Researcher: The target is the flagellar protein FliT from Dechloromonas, possibly just one domain of it. The site is a largely helical surface, and the binder is a nanobody, numbered sequentially along its chain.

Target: MAEKSLLAFFEKLQEISQTMLATREDGNWDQLELLIAARSEMIRNHQDGNYPAPSPVDRQKIRVICENIQRSDKGILEDATEWRDQIRQFILK

Starting binder: QVQLVESGGGLVQAGGSLRLSCAASGFSPGSVIMAWYRQAPGKEREWVAAITNVGGPTKYADSVKGRFTISRDNAKNTVYLQMNSLKPEDTAVYYCYVKNIVKYWGQGTQVTVSA

Here is the predicted structure of the unmutated complex.
Amino acid sequence: MAEKSLLAFFEKLQEISQTMLATREDGNWDQLELLIAARSEMIRNHQDGNYPAPSPVDRQKIRVICENIQRSDKGILEDATEWRDQIRQFILK
Amino acid sequence: QVQLVESGGGLVQAGGSLRLSCAASGFSPGSVIMAWYRQAPGKEREWVAAITNVGGPTKYADSVKGRFTISRDNAKNTVYLQMNSLKPEDTAVYYCYVKNIVKYWGQGTQVTVSA
Repeated sequence: MAEKSLLAFFEKLQEISQTMLATREDGNWDQLELLIAARSEMIRNHQDGNYPAPSPVDRQKIRVICENIQRSDKGILEDATEWRDQIRQFILK
Repeated sequence: QVQLVESGGGLVQAGGSLRLSCAASGFSPGSVIMAWYRQAPGKEREWVAAITNVGGPTKYADSVKGRFTISRDNAKNTVYLQMNSLKPEDTAVYYCYVKNIVKYWGQGTQVTVSA
């Protein structure tokens, strides 16, 4: 209901991304996979949404959110790939 | 602060059904993962099912796929676990679990499935 604003949509994305980072730190890969899938579906479902144009202030807040998500994603993806490879090598040897 | 209250447990015969509820209160920011775990006597706590508060897929442990369904009511901030075709192996204390940055656990509700 209140999530028709573009800023509100990105604030929810940030919350998911923060939870992804915390879940990676816990080493809970099943939950991390669930969160990644949920975020991807959320983005897909809102790509065609009609949002009012954000104010200049809201656009700046959205830019900061995107930068934060990009930074956290890079760490999550790199750590998840490296961790999975290390475990695979350990099990195979 | 945050309170998770499970309900709906009880004694049921094999093949029967139960519906568990978990009402979350004392917290206004949305939780991202809502899940059920269970613990049988002498065993480690195991994950059963999970759902997010923002959409996306549900996930189930292989042992319950096709029999259990997780759902949520965002207006009531409540998550449900519909348990069908119950087996004695499903006997356990079932715990509500909610996570964003912090993990929250309920006190648990007993489910007993008799042969």

Modeller: All structures and binding effects here are computed from modelled interfaces, not measured. Each step is compared with the reference, the best design so far.

Researcher: In the binder's CDR2, Gly55 has no steady contact and Pro57 touches target Ala37; in CDR3, Lys99 touches target Thr23 and pairs with Asp26. What affinity change is expected for G55E/P57L/K99N?

Modeller: A large predicted increase, making this the reference. Glu55 lies against target Glu41 and Met42 and hydrogen-bonds to Asn45. Leu57 covers target Leu34, Ala37 and Ala38, while Asn99 trades the salt bridge for a hydrogen bond to Thr23. Broader CDR2 packing plausibly helps, though no mutation is isolated.

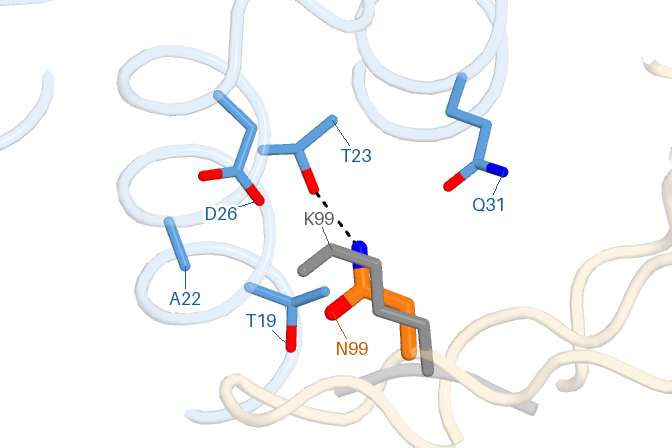
K99N near target Thr23 and Asp26, with the old side chain gray, the new one orange and target residues blue. Throughout, dashed lines are the polar contacts of just the one model drawn; a bond that most other predictions lack is treated as absent in the text.

Researcher: Binder Ile51 and Thr58 graze target Leu34, and Tyr97 rests on Gln31. Should I51V/T58V/Y97S bind worse than the reference?

Modeller: Yes, it is predicted to. Val58 still grazes Leu34, but Val51 and Ser97 have no steady contact, and binder Val32 loses target Glu15 and Thr19. Packing lost without replacement may be the cost.

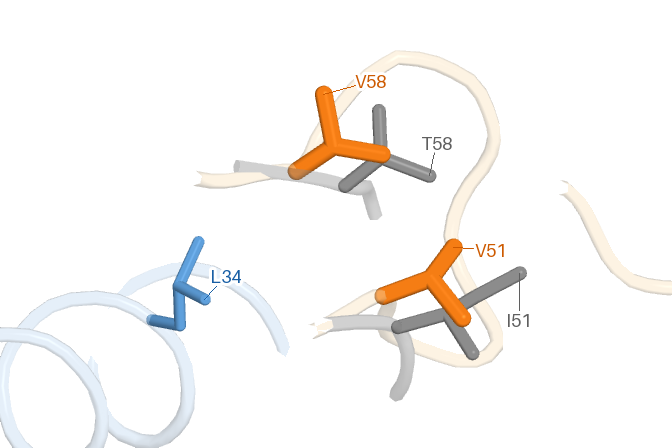
T58V and I51V beside target Leu34.

Researcher: Binder Ile33, in CDR1, touches target Gln31, Leu34 and Leu35; Glu55 reaches Asn45; Ile101 touches Gln18 and Thr19. Give the expected outcome of I33T/E55N/I101V.

Modeller: Likely impaired. Thr33 hydrogen-bonds to target Gln31 but loses Leu34, and Val101 keeps only Gln18. Asn55 bonds to the backbone of target Ala38, apparently too short to reach Asn45.

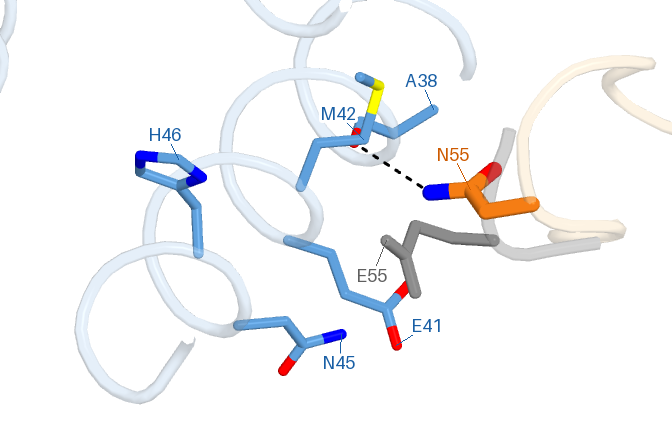
E55N with target Ala38, Glu41, Met42 and Asn45.

Researcher: Binder Gly30 skims target Lys12 and Glu15, Thr58 skims Leu34, and Ile101 sits on Gln18 and Thr19. What happens with G30S/T58V/I101W?

Modeller: Binding probably deteriorates sharply. Ser30 and Val58 make little contact. Trp101 lies on target Glu15 and Gln18 with a backbone bond to Thr19, but binder Val54 loses target Lys12 and Ile16. The bulky ring may shift the nanobody.

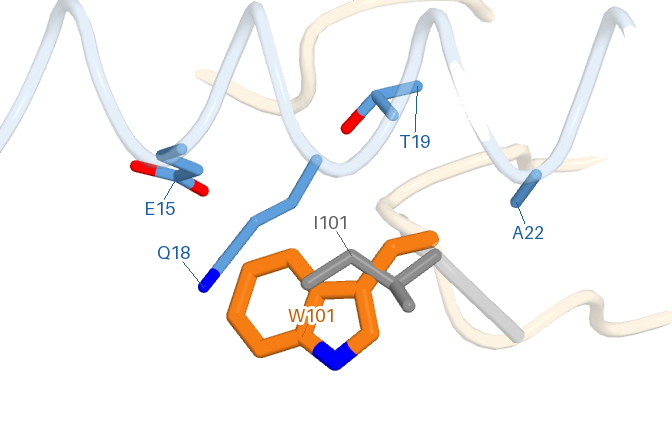
I101W with target Glu15, Gln18, Thr19 and Ala22.

Researcher: Binder Leu57 covers target Leu34, Ala37 and Ala38, Thr58 is marginal, and Lys103 pairs with target Asp26. Is L57I/T58D/K103S a stronger or weaker binder?

Modeller: A weaker one, by prediction. Ile57 loses target Ala37, Asp58 stays marginal, and Ser103 gives up the salt bridge. Removing a positive charge and adding a negative one probably suits this acidic surface poorly.

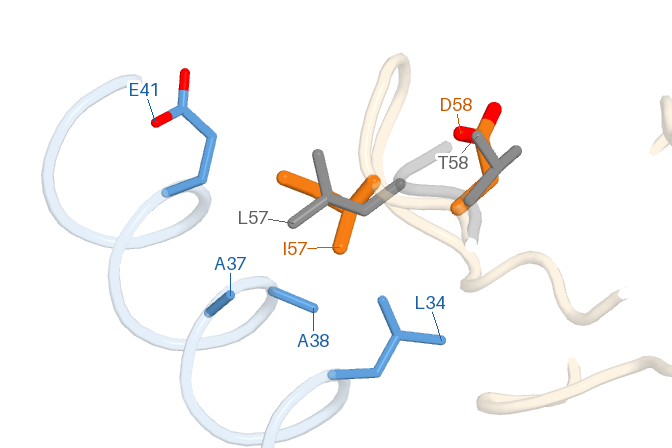
L57I and T58D with target Leu34, Ala37 and Ala38.

Researcher: Binder Gly30 is peripheral, Val32 sits against target Glu15, Ile16 and Thr19, and Asn99 bonds to Thr23. What change is expected for G30R/V32R/N99Y?

Modeller: A large predicted decrease. Arg30 finds no steady partner, Arg32 loses target Ile16, and Tyr99 lies on Thr19 and Ala22 without the Thr23 bond. Positive charge alone seems no substitute for fit.

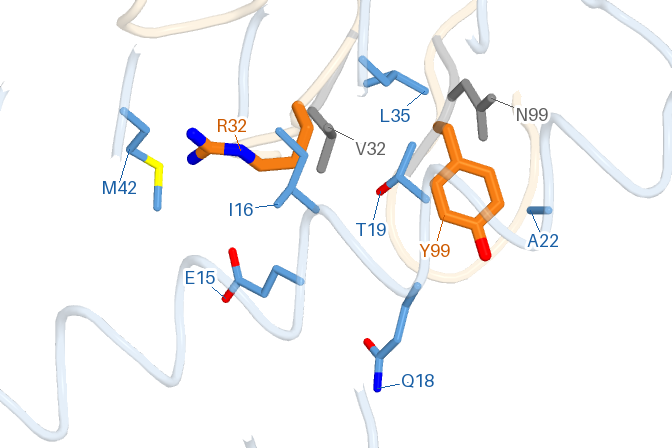
V32R and N99Y with target Glu15, Ile16, Thr19 and Ala22.

Researcher: Binder Thr52 touches target Leu34 and Ala38, Glu55 spans Glu41, Met42 and Asn45, and Lys103 pairs with Asp26. Would T52A/E55G/K103Q bind worse, or not?

Modeller: Worse, in the prediction. Ala52 keeps only target Leu34, Gly55 just brushes Glu41, and Gln103 holds Asp26 by a hydrogen bond without charge pairing. Any of these losses could contribute.

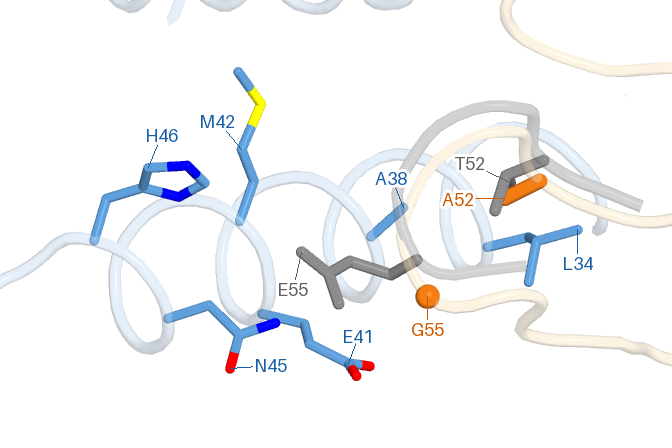
E55G and T52A with target Leu34, Ala38, Glu41 and Asn45.

Researcher: Binder Glu55 bonds to target Asn45, Leu57 covers Leu34 and the alanines, and Ile101 touches Gln18 and Thr19. What is the outlook for E55T/L57K/I101N?

Modeller: Likely impaired. Lys57 gains a salt bridge with target Glu41 but leaves Leu34, Thr55 touches only Ala38, and Asn101 makes glancing contacts. The new ion pair apparently cannot repay the lost packing and hydrogen bond.

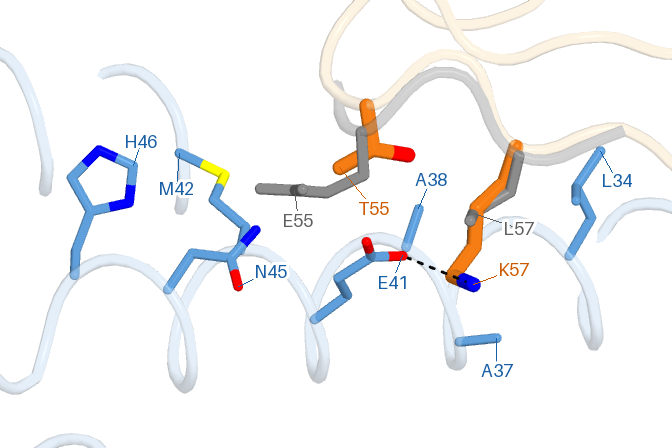
L57K and E55T with target Leu34, Ala38, Glu41 and Asn45.

Researcher: Binder Gly30 skims target Lys12 and Glu15, Tyr97 rests on Gln31, and Ile101 on Gln18 and Thr19. What happens with G30S/Y97K/I101G?

Modeller: Binding probably improves, and this becomes the reference. Ser30 hydrogen-bonds to target Glu15, Lys97 pairs with Asp26, and the Gly101 backbone bonds to Thr19. Framework Trp47 now touches target Gln31, although binder Glu55 sits near the like-charged Glu41. The added salt bridge and a closer-fitting CDR3 are both plausible causes.

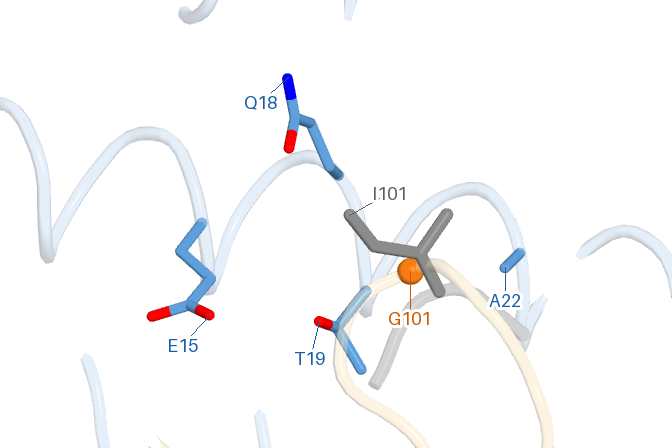
I101G with target Glu15, Gln18, Thr19 and Ala22.

Researcher: Binder Leu57 covers target Leu34 and the alanines, Asn99 bonds to Thr23, and Gly101 to Thr19. Is L57S/N99R/G101Y stronger or weaker?

Modeller: Far weaker, by prediction, with no reliable pose from which to read contacts. Serine would remove nonpolar packing, while arginine and tyrosine might crowd the helix beside CDR3.

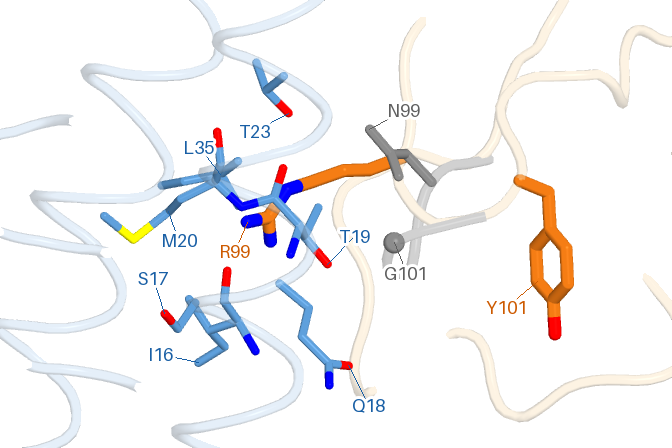
N99R and G101Y laid onto the earlier design's pose, near target Gln18, Thr19 and Thr23.

Researcher: Binder Thr52 meets target Leu34 and Ala38, Glu55 bonds to Asn45, and Gly101 to Thr19. What change is expected for T52S/E55G/G101L?

Modeller: A large predicted decrease, and the binding geometry is uncertain. Trimming CDR2 presumably sacrifices contact, and leucine may not fit where the glycine now approaches the target.

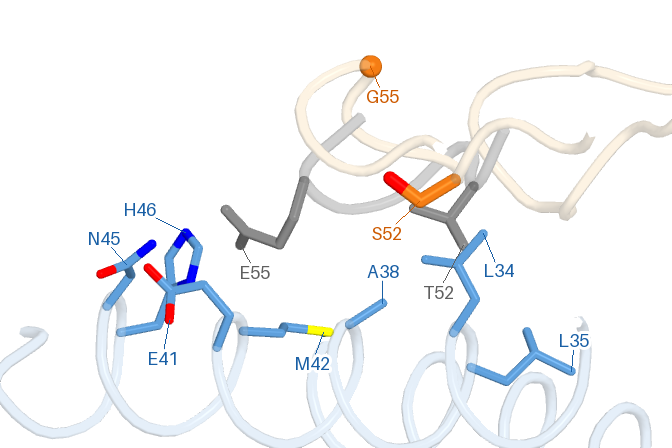
E55G and T52S laid onto the earlier design's pose, near target Leu34, Ala38 and Asn45.

Researcher: Binder Thr52 and Glu55 hold those same contacts, and Lys59 touches target Leu34 and pairs with Asp30 and Glu33. Should T52Y/E55Y/K59L bind worse?

Modeller: Yes, much worse in the prediction, with no trustworthy placement. Leucine cannot form those salt bridges, and two tyrosines may be too bulky against the helix.

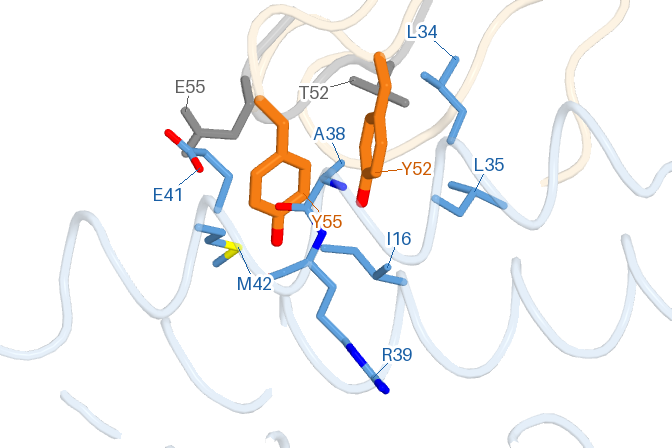
E55Y and T52Y laid onto the earlier design's pose, near target Leu35, Ala38 and Met42.

Researcher: Binder Ile33 touches target Gln31 and Leu35, Ala35 grazes Gln31, and Val54 meets Lys12, Ile16 and Met42. Give the expected outcome of I33L/A35S/V54I.

Modeller: Likely comparable, so the reference stays. Leu33 keeps both partners, Ser35 hydrogen-bonds to target Gln31, and Ile54 keeps Ile16 and Met42 but loses Lys12. These conservative swaps seem to preserve the nonpolar fit.

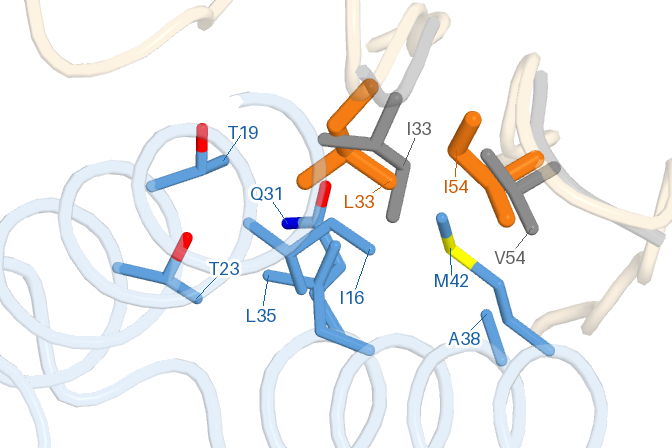
I33L and V54I with target Ile16, Gln31, Leu35 and Met42.

Researcher: Binder Ile51 grazes target Leu34, Thr52 sits on Leu34 and Ala38, and Gly101 bonds to Thr19. What happens with I51L/T52R/G101D?

Modeller: Binding probably deteriorates greatly, and no pose is dependable. Arginine would bring a long, charged side chain into a nonpolar patch, and aspartate might be repelled by target Glu15.

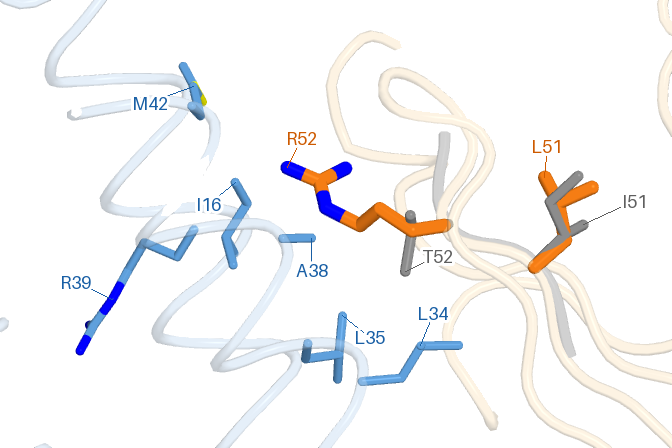
T52R and I51L laid onto the earlier design's pose, near target Leu34, Leu35 and Ala38.

Researcher: Binder Ser30 bonds to target Glu15, Leu57 covers Leu34 and the alanines, and Thr58 skims Leu34. Is S30E/L57W/T58M stronger or weaker?

Modeller: It is predicted to be much weaker, with its placement unresolved. Glutamate would face the like charge of target Glu15, and tryptophan may fit less well than leucine.

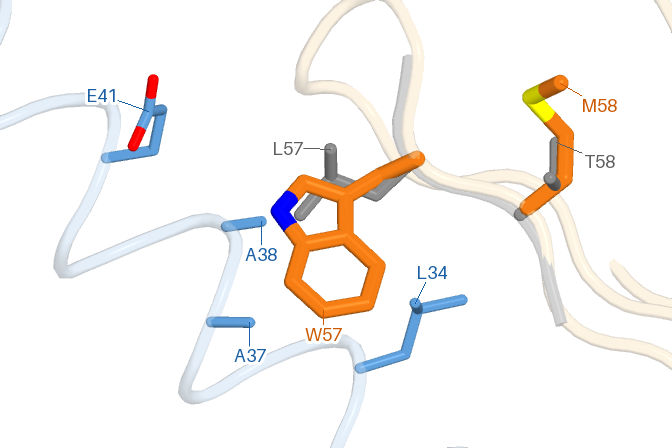
L57W and T58M laid onto the earlier design's pose, near target Leu34, Ala37 and Glu41.

Researcher: Binder Val32 touches target Glu15, Ile16 and Thr19, Glu55 bonds to Asn45, and the Asn100 backbone to Thr19. What change is expected for V32T/E55M/N100R?

Modeller: A large predicted decrease. Thr32 has no steady contact, and both Arg100 and Gly101 lack backbone bonds to target Thr19. Met55 lies on target Ala38, Glu41 and Met42 without bonding to Asn45. Removing the charge repulsion seems not to offset these losses.

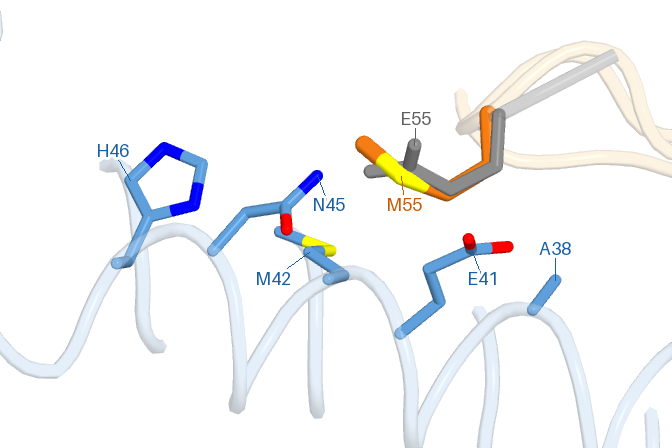
E55M with target Ala38, Glu41, Met42 and Asn45.

Researcher: Binder Val32 has those same partners, Ala35 grazes target Gln31, and Leu57 covers Leu34 and the alanines. Would V32L/A35S/L57W bind worse, or not?

Modeller: Far worse, the prediction says. Leu32 keeps valine's partners, Ser35 only grazes target Gln31, and Trp57 adds Glu41. Binder Ser30 loses target Glu15 and Val54 loses Lys12, but the contacts hardly explain so large a drop.

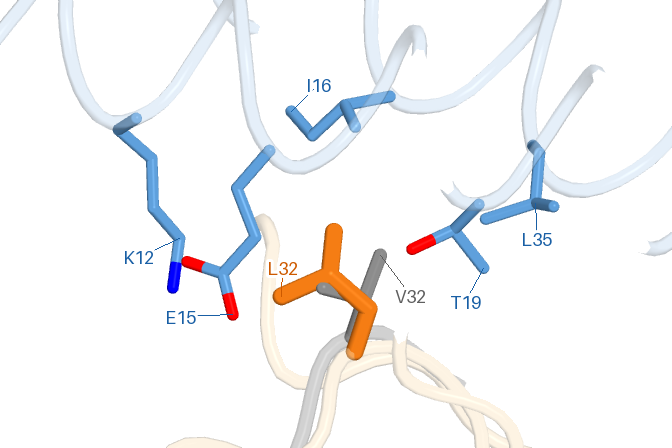
V32L with target Glu15, Ile16 and Thr19.

Researcher: Binder Val32 meets target Glu15, Ile16 and Thr19, Ile33 meets Gln31 and Leu35, and Asn100 bonds to Thr19. What is the outlook for V32I/I33P/N100H?

Modeller: Likely severely impaired, without a credible pose. Proline restricts the backbone and could distort CDR1, while histidine might disturb the CDR3 turn. The blame cannot be assigned to one mutation.

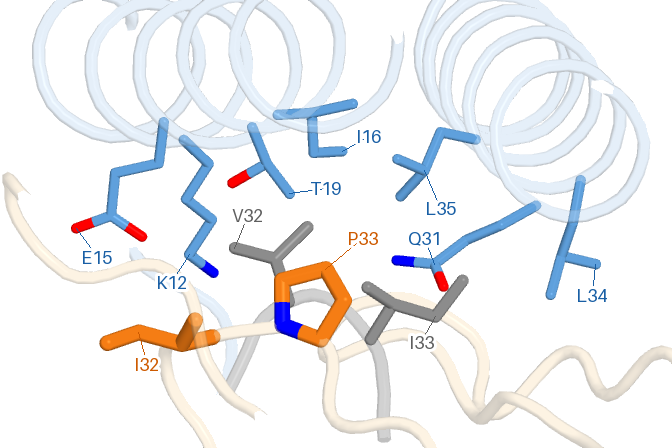
I33P and V32I laid onto the earlier design's pose, near target Ile16, Gln31 and Leu35.

Researcher: Binder Val32 touches target Glu15, Ile16 and Thr19, Met34 has no steady contact, and Lys103 pairs with Asp26. What happens with V32I/M34E/K103R?

Modeller: Binding probably improves, making this the reference. Ile32 keeps valine's partners, so it is unlikely to explain the previous drop alone. Glu34 has no steady contact. Arg103 pairs with target Glu25 and Asp26, rests on Ala22 and hydrogen-bonds to its backbone. Arginine's broad charged group is a plausible, though not isolated, source of the gain.

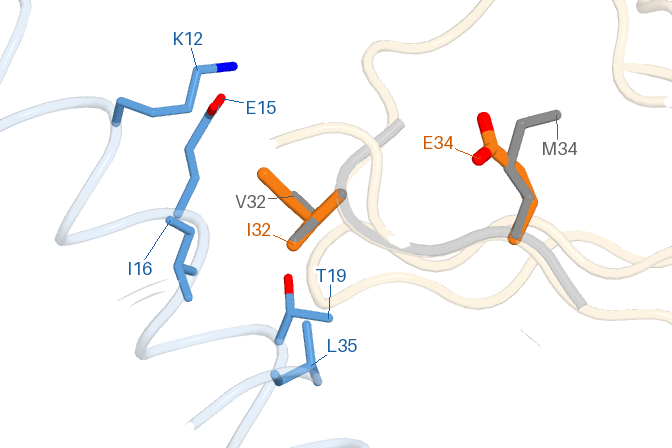
V32I and M34E with target Glu15, Ile16 and Thr19.

Researcher: Which design is best overall?

Modeller: That one, which carries forward G55E/P57L/K99N, G30S/Y97K/I101G and V32I/M34E/K103R. It is predicted to bind far better than the start, with a confidently modelled interface.

Final binder: QVQLVESGGGLVQAGGSLRLSCAASGFSPSSIIEAWYRQAPGKEREWVAAITNVEGLTKYADSVKGRFTISRDNAKNTVYLQMNSLKPEDTAVYYCKVNNGVRYWGQGTQVTVSA

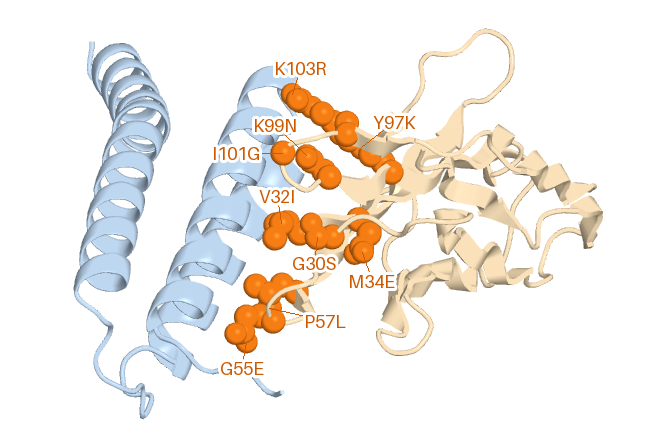
The final complex, target pale blue and binder pale orange, with side chains that differ from the start as orange spheres.

Researcher: What does this target want from a binder?

Modeller: The predictions favor medium-sized nonpolar side chains over target Ile16, Leu34, Leu35, Ala37, Ala38 and Met42: valine or isoleucine at binder positions 32 and 54, isoleucine or leucine at 33, and leucine at 57, with a compact threonine at 52.

They favor positive charges placed at the acidic patches, with binder Lys59 at target Asp30 and Glu33, Lys97 at Asp26, and Arg103 at Glu25 and Asp26. Hydrogen bonds complete the fit: binder Glu55 to target Asn45, Asn99 to Thr23, framework Tyr37 to Asn28 and Gln31, and the backbones of Asn100 and Gly101 to Thr19.

They disfavor variants with bulky residues at binder positions 52, 57 and 99 to 101, polar residues at 32, proline at 33, or the loss of Glu55 or the charge at 59 or 103. Because the mutations came in groups, each preference remains an inference.